# Nanobody design against a Patescibacteria transcriptional repressor

The target is a transcriptional repressor from a Patescibacteria bacterium, possibly a single domain of it.

Target sequence: MHDEPLDAAYYQDLLREHELSVTPFRVKLLKLLAKLSVPLSVQNIAAKFDEAVDKVTLYRNLEAFEHAGLVCRMYFNGQEALYEQRFTDHHHHHLICTNCGRIEDVAGCSIETPRTGSGFKINHHHLEFYGLCHECQLKKQGII

Starting nanobody, numbered sequentially along the chain: EVQLVESGGGLVQAGGSLRLSCVASGITVSKHQLAWYRQPPGNERDWVATIKGDLTVYADSVKGRFTVSRDNAKNTLYLQMNSLEPEDTATYYCWDYDSKIWGQGTLVTVSS

In silico complex, binder last:
């Protein structure tokens, strides 16, 4: 079974939570992104749809999702942007405060995947950073 | 109005187990980042564990002994505490990072 809920209500709530308009296309795009195990370009995401998809429309929705924190934009070898979802725990980059336990998603994420000379197919990754959140830094400095 | 109500605290012998509950209202626990904190007598509140979605993280002092979980149908956060030690004695609080609301706390006393 999936690592997340399968029904449309989950994705509709996810869009509302991030203050995005709920549309059938956005729900379908989120469902598709949740199934992907690797970052993909706009072209390769478009190819996963059964019917032809306007690439400009797809790009604009991916850009809206990136701004809202639902996807991470990354670059492989400095080439075309690749997109990976950030709304399941198995594919998130996380900042973890060691003092207060706050977990934050990596904002404005641009990630280059490792270059491989062996032809290794990268399926997924986890990236967690540990440190102090901004609020805990201010408390330590006596500012708040 | 957001409200968090802890329960399940009490007196337990060292090596024992206890499960704390935090019942939430005004929020949906599955959609919020929530934590357990504890305040030992005469000390400040210390972070214990955080849950966000399916991700859980723990303070080093409780790793392997404590487990945070939730029941979405009951809108309740849990802390399962095993292998309790006297230094686990504290008032335990539920914290919601999103609404910035504390619960009232539940006292856990671990006797040697």
């Amino acid at each position: 079974m999936h690592d997340e809920p399968l029904d449309a209500a989950y994705y509709q709530d996810l869009l509302r939570e991030h203050e995005l308009s709920v549309t059938p296309f956005r729900v379908k795009l989120l469902k598709l992104l949740a199934k992907l195990s690797v970052p993909l370009s706009v072209q390769n995401i478009a190819a996963k749809f059964d019917e032809a998809v306007d690439k400009v429309t797809l790009y604009r929705n991916l850009e809206a999702f990136e701004h809202a924190g639902l996807v991470c934009r990354m670059y492989f070898n400095g080439q075309e942007a690749l997109y990976e979802q950030r709304f399941t725990d198995h594919h998130h980059h996380h900042l973890i405060c060691t003092n207060c336990g706050r977990i934050e998603d990596v904002a404005g994420c641009s990630i280059e995947t490792p270059r491989t000379g062996s032809g290794f197919k990268i399926n997924h990754h986890h990236l967690e950073f540990y440190g102090l959140c901004h609020e805990c830094q201010l408390k330590k400095q006596g500012i708040i | 109005e957001v409200q968090l109500v802890e329960s399940g605290g009490g007196l337990v012998q060292a090596g024992g187990s206890l499960r704390l509950s935090c019942v939430a209202s005004g929020i949906t626990v599955s959609k919020h980042q929530l934590a357990w904190y504890r305040q030992p007598p005469g000390n400040e509140r210390d972070w214990v564990a955080t849950i966000k979605g399916d991700l859980t993280v723990y303070a080093d002092s409780v790793k392997g002994r404590f487990t945070v979980s939730r029941d979405n149908a009951k809108n309740t956060l849990y802390l399962q505490m095993n292998s309790l030690e006297p230094e686990d004695t504290a008032t335990y609080y539920c914290w919601d990072y999103d609404s910035k609301i504390w619960g009232q706390g539940t006292l856990v006393t671990v006797s040697s």

All structures and binding effects described here are computed, and none has been measured in an experiment.

Round 1. Swapping Gly53 to Pro in the nanobody's CDR2 is predicted to leave binding about the same. The glycine only grazes the target's Asp89, so there is little contact to lose. Proline restricts a backbone that glycine leaves flexible, but the variant has no reliable pose to show how the loop responds. The starting design remains the baseline.

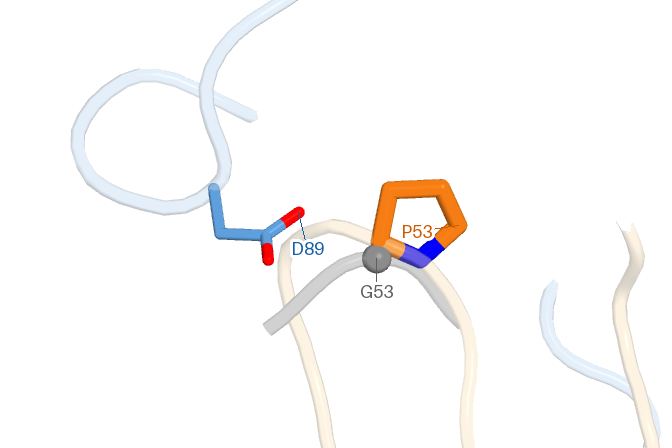
Gly53 to Pro near the target's Asp89, overlaid on the earlier pose, with the old side chain gray, the new one orange and target residues blue. Each close-up shows one of several predicted models, with close polar atoms joined by dashes; the text goes by what most predictions agree on, which may be fewer bonds.

Round 2. Three swaps together, Lys31 to Arg in CDR1, Leu55 to Val in CDR2 and Tyr97 to Arg in CDR3, are computed to be unfavorable. In the baseline, Lys31 brushes the target's Glu17, and Leu55 rests against its His94 and Ile103. Tyr97 hydrogen-bonds to the target's backbone at Cys100 and lies against Gly101 and Arg102. Valine may be too short, or the new Arg97 may be repelled by the target's Arg102, but the pose is uncertain and no single swap can be blamed. All three are dropped.

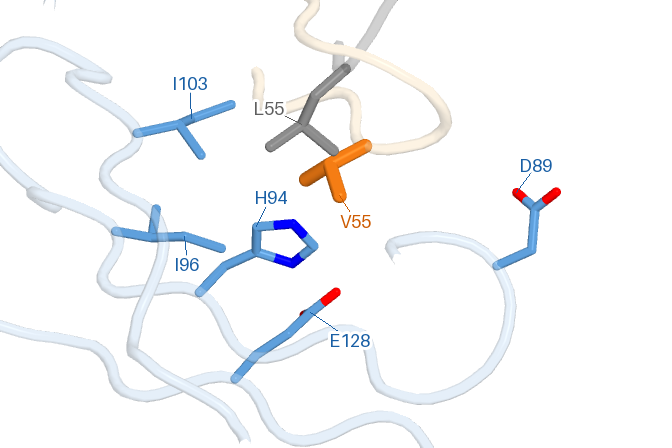
Leu55 to Val, with the target's Asp89, His94, Ile96, Ile103 and Glu128.

Round 3. Asp54 to His in CDR2 is computed to be neutral. The aspartate sits close to a like charge, the target's Asp89. Histidine removes that pairing while keeping the packing and the backbone hydrogen bond to Asp89, which suggests that the repulsion costs little. The baseline keeps Asp54.

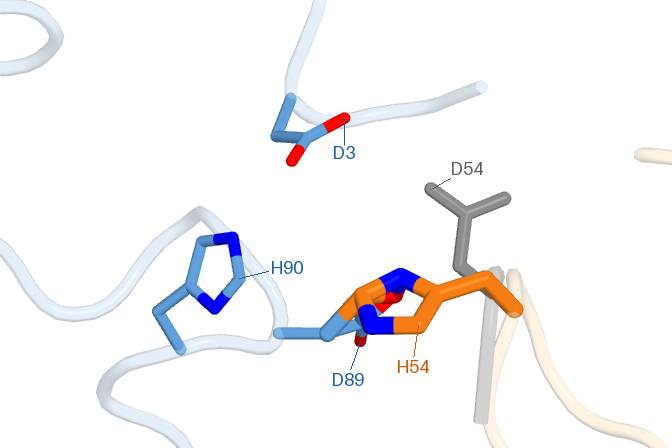
Asp54 to His, with the target's Asp3, Asp89 and His90.

Round 4. With Thr50 to Ser in CDR2, predicted binding hardly moves. Threonine hydrogen-bonds to the backbone of the target's Gly101 and packs against Gly101 and Ile103. Serine retains the hydroxyl and the bond but loses the packing, so threonine's methyl group appears dispensable. The baseline is unchanged.

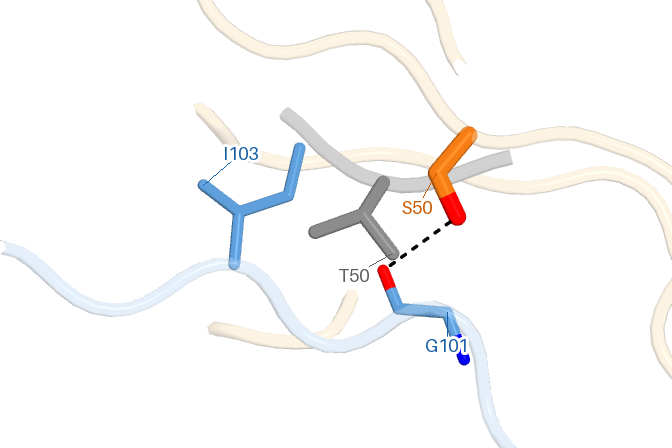
Thr50 to Ser beside the target's Gly101 and Ile103.

Round 5. Gln33 to Met in CDR1 makes no appreciable difference to predicted binding. Glutamine both touches the target's Ile103 and hydrogen-bonds to its backbone. Methionine gives up the bond and spreads its nonpolar side chain over the target's Arg102 and Ile103. The added packing may offset the lost bond, and Gln33 stays.

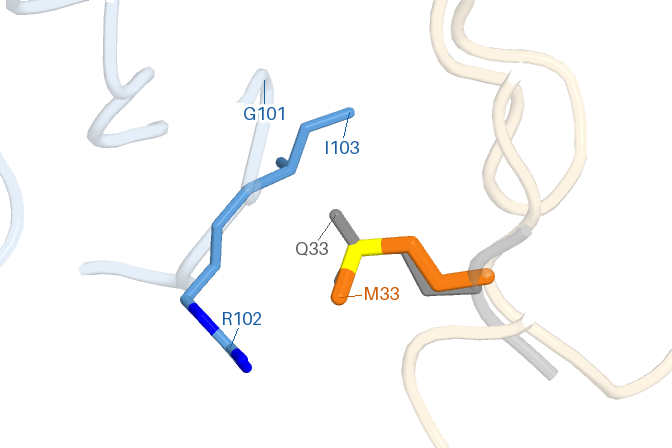
Gln33 to Met, with the target's Gly101, Arg102 and Ile103.

Round 6. The computed effect of Gly53 to Ser is negligible. Serine sits against the target's Asp89, which glycine hardly reaches, yet the fuller contact brings no benefit. Taken with the proline result, this suggests that position 53 contributes little in this pose. Glycine is retained.

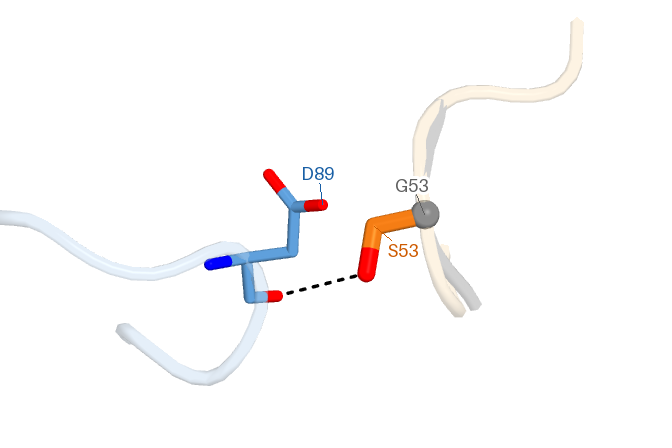
Gly53 to Ser near the target's Asp89, with the old binder overlaid on the new pose.

Round 7. Thr50 to Leu is predicted to weaken binding. Leucine is bulkier and has no hydroxyl to offer the backbone of the target's Gly101. Since serine is tolerated, either lost polarity or crowding could be responsible, and the variant's pose is too uncertain to tell which. The swap is discarded.

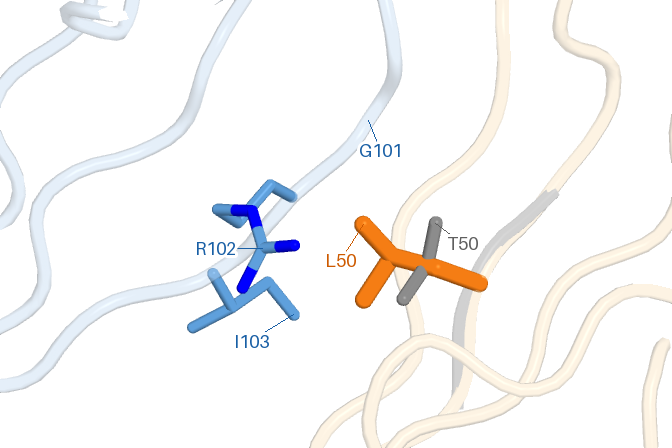
Leu in place of Thr50, overlaid on the earlier pose, with the target's Gly101, Arg102 and Ile103.

Round 8. On its own, Lys31 to Arg is computed to be neutral. Lysine's marginal contact with the target's Glu17 disappears, and arginine finds no lasting partner. The setback in round 2 therefore more likely comes from position 55, position 97 or the combination. The baseline stands.

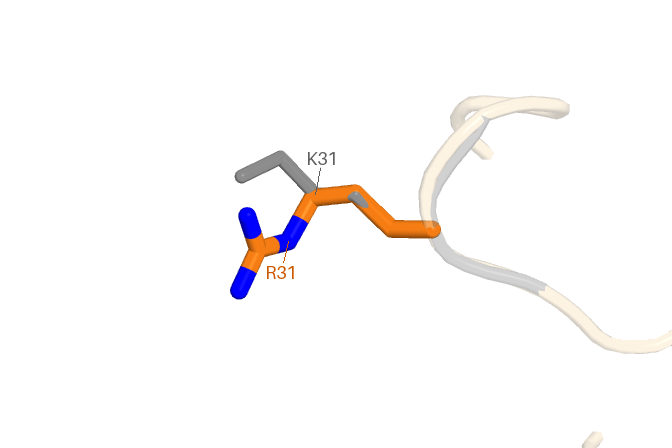
Lys31 to Arg, with the old binder overlaid on the new pose and no target residue close enough to draw.

Round 9. Leu55 to His leaves predicted binding roughly level. Leucine packs against the target's His94 and Ile103, and a histidine ring might cover similar ground despite being more polar. No dependable pose emerges to confirm this, and Leu55 stays.

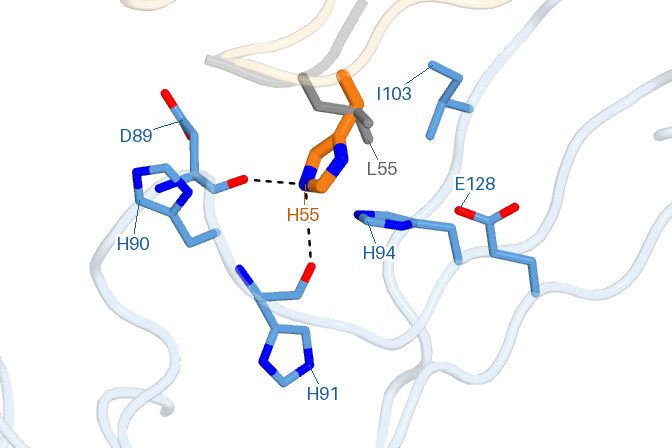
Leu55 to His, with the target's Asp89, His90, His91, His94, Ile103 and Glu128.

Round 10. Lys31 to Leu is predicted to strengthen binding. The nanobody shifts on the target, and the faint contact with Glu17 gives way to light contacts with the target's Leu36 and Val38. The binder's Ser30 now hydrogen-bonds to the target's Lys48, its Lys52 packs against Val38, and its Asp54 forms a backbone-to-backbone bond with Pro39. Leucine suits these nonpolar neighbors better than lysine or arginine would, though the gain probably owes more to the new pose than to its own light touch. This variant becomes the baseline.

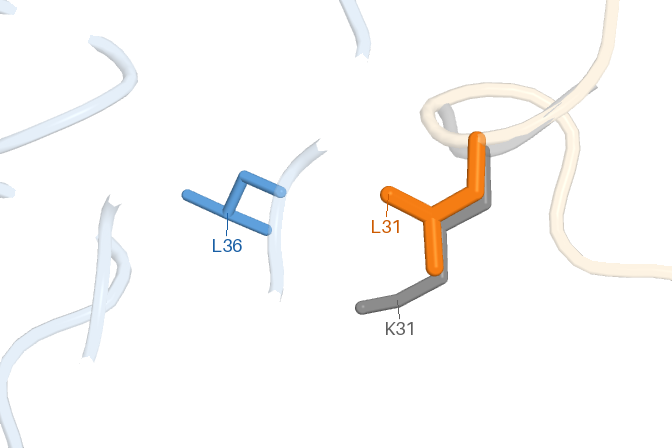
Lys31 to Leu beside the target's Leu36, with the old binder overlaid on the new pose.

Round 11. Thr50 to Val is computed to be unfavorable. Valine has nearly the shape of threonine, with a methyl in place of the hydroxyl that bonds to the target's Gly101 backbone. Although the variant cannot be placed reliably, the comparison points to that hydroxyl as the important feature. Thr50 remains.

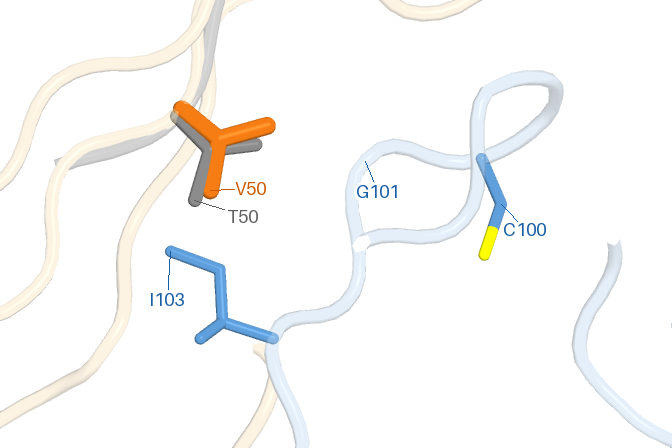
Thr50 to Val, overlaid on the earlier pose, with the target's Cys100, Gly101 and Ile103.

Round 12. Thr50 to Ile is predicted to weaken binding sharply. Again the pose is unresolved. Isoleucine lacks the hydroxyl and adds a carbon beyond valine, so it may both leave the target's Gly101 backbone without a partner and crowd the space beside Ile103. The baseline keeps threonine.

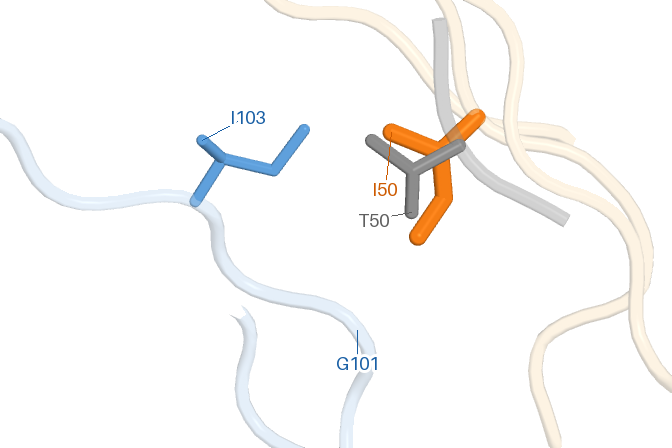
Thr50 to Ile beside the target's Gly101 and Ile103.

Round 13. In CDR1, Ser30 to Phe is computed to be favorable. Serine's hydrogen bond to the target's Lys48 is replaced by ring packing against the target's Leu36, Leu40, Asn44 and Lys48. The two leucines and the hydrocarbon stem of the lysine offer a nonpolar surface, and covering it is plausibly worth more than a bond to a flexible amine. Phe30 joins the baseline.

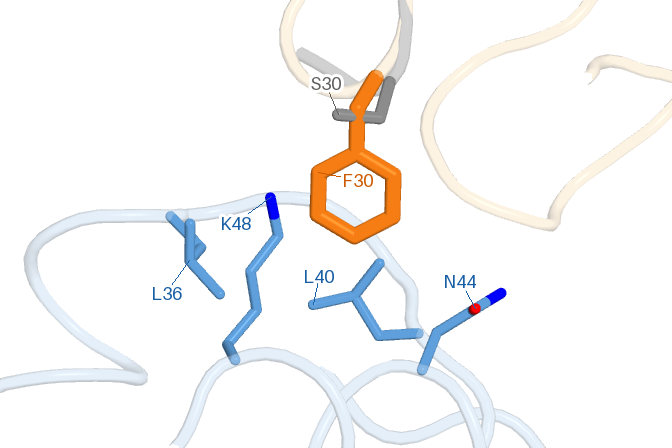
Ser30 to Phe, with the target's Leu36, Leu40, Asn44 and Lys48.

Round 14. Lys52 to Trp and Thr56 to Ile in CDR2, together with Ser99 to Asn in CDR3, are predicted to strengthen binding. Lys52 packs against the target's Val38, Pro39 and Ile103 and forms a salt bridge with Asp105. Tryptophan loses the bridge but touches all four residues and reaches the target's His94 too. Position 56 skims the target's Phe76 and Asn77 both before and after, while position 99 has no stable contact in either form. In the framework, Tyr37 gains packing against the target's Cys100, and Trp47 loses it against the target's Asn99. The broad indole ring is a plausible source of the gain, but it is not tested alone. All three swaps enter the baseline.

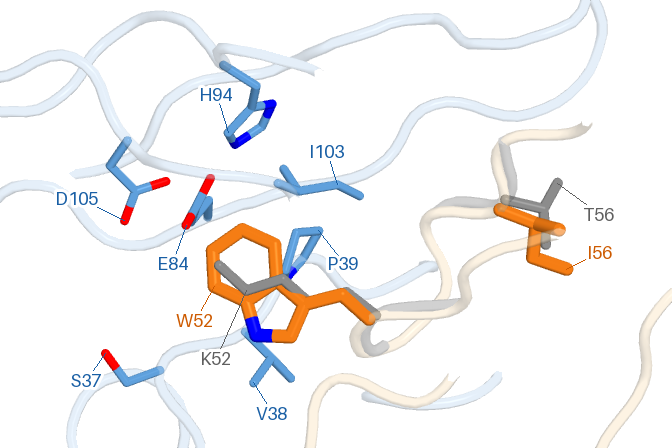
Lys52 to Trp and Thr56 to Ile, with the target's Ser37, Val38, Pro39, Glu84, His94, Ile103 and Asp105.

Round 15. Ile56 to Leu is computed to change little. The slight contacts with the target's Phe76 and Asn77 are exchanged for a backbone hydrogen bond to its Gln79. This position seems peripheral enough to accept either isomer, and Ile56 stays.

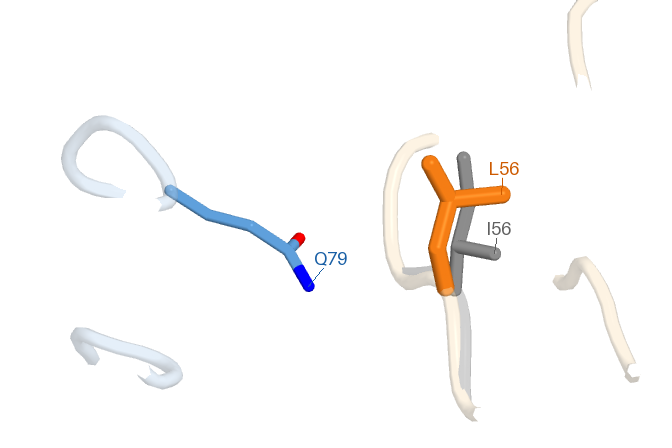
Ile56 to Leu near the target's Gln79.

Round 16. Leu55 to Thr is computed to be strongly unfavorable. In the current baseline, leucine nestles among the target's Pro39, Phe76, Leu82 and Ile103, whereas threonine only touches and hydrogen-bonds to His94. The pose shifts, and the binder's Phe30 leaves the target's Leu40 and Asn44 while Trp52 leaves Val38. New packing of Thr50 against the target's Gly101 and of Val57 against Ile103 does not compensate. Threonine is probably too short for this hydrophobic patch, and polarity alone may not be the problem, given that the larger histidine is tolerated in the earlier baseline. Leu55 is retained.

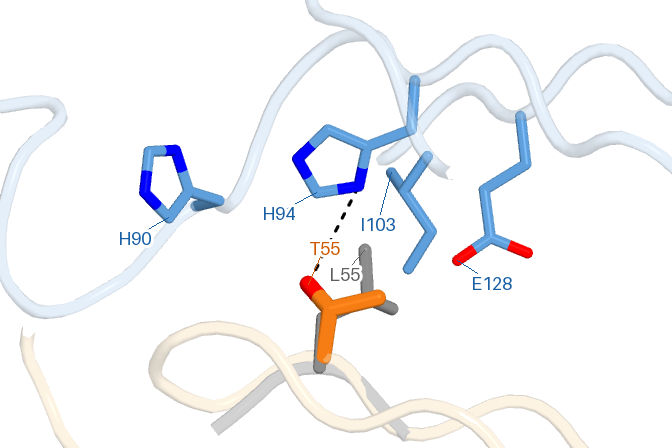
Leu55 to Thr, with the target's His90, His94, Ile103 and Glu128 and the old binder overlaid on the new pose.

Round 17. Val29 to Ser in CDR1 is predicted to strengthen binding. Neither residue makes a persistent contact with the target, so the contacts do not explain the gain. An indirect effect on the loop carrying Phe30 and Leu31 is possible. The swap is carried forward.

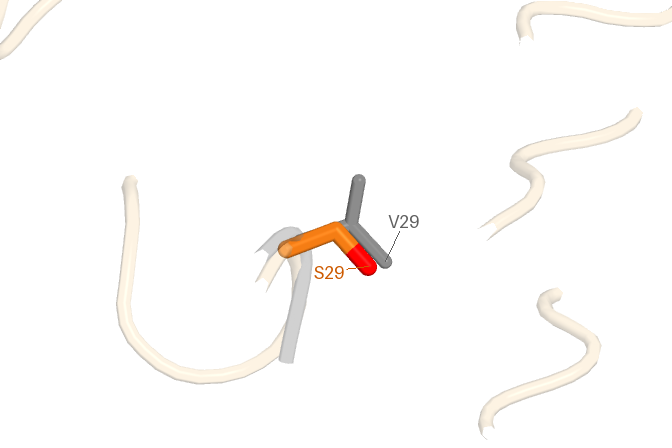
Val29 to Ser, with no target residue near enough to draw.

The round 17 design is the best overall, with a confidently modelled interface and much stronger predicted binding than the start. It carries Ser29, Phe30, Leu31, Trp52, Ile56 and Asn99.

Final nanobody: EVQLVESGGGLVQAGGSLRLSCVASGITSFLHQLAWYRQPPGNERDWVATIWGDLIVYADSVKGRFTVSRDNAKNTLYLQMNSLEPEDTATYYCWDYDNKIWGQGTLVTVSS

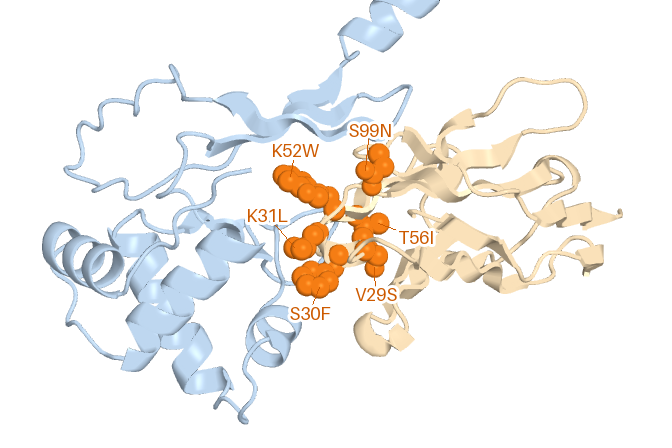
The final complex, with the target pale blue, the binder pale orange and the side chains that differ from the start as orange spheres.

The predictions favor a binder that hydrogen-bonds to the target's backbone from Cys100 to Ile103. The binder's Tyr37 and Tyr97 bond to Cys100, Thr50 to Gly101 and Gln33 to Ile103, with Trp47 packed alongside. Position 50 does best with a small hydroxyl-bearing side chain, threonine or serine, while position 33 also tolerates methionine.

Around that stretch, the modelled target prefers sizeable nonpolar groups. The binder's Leu55 covers the target's Pro39, Phe76, Leu82 and Ile103, and Val57 meets Phe76 and Ile96. Trp52, adopted as part of a group, spans the target's Val38, Pro39, His94, Ile103 and Asp105. In CDR1, leucine is favored at 31, against the target's Leu36, and phenylalanine at 30, although its only remaining packing partner in the final model is the target's Lys48. The binder's Asp54 adds polar contacts, bonding to the target's Pro39 backbone, Ser41 and Asn44. Serine is favored at 29 without a clear structural reason.

The predictions argue against valine, leucine or isoleucine at binder position 50, against threonine at 55, and against the combination of Arg31, Val55 and Arg97. They show little to gain from the swaps tried singly at positions 53 and 56.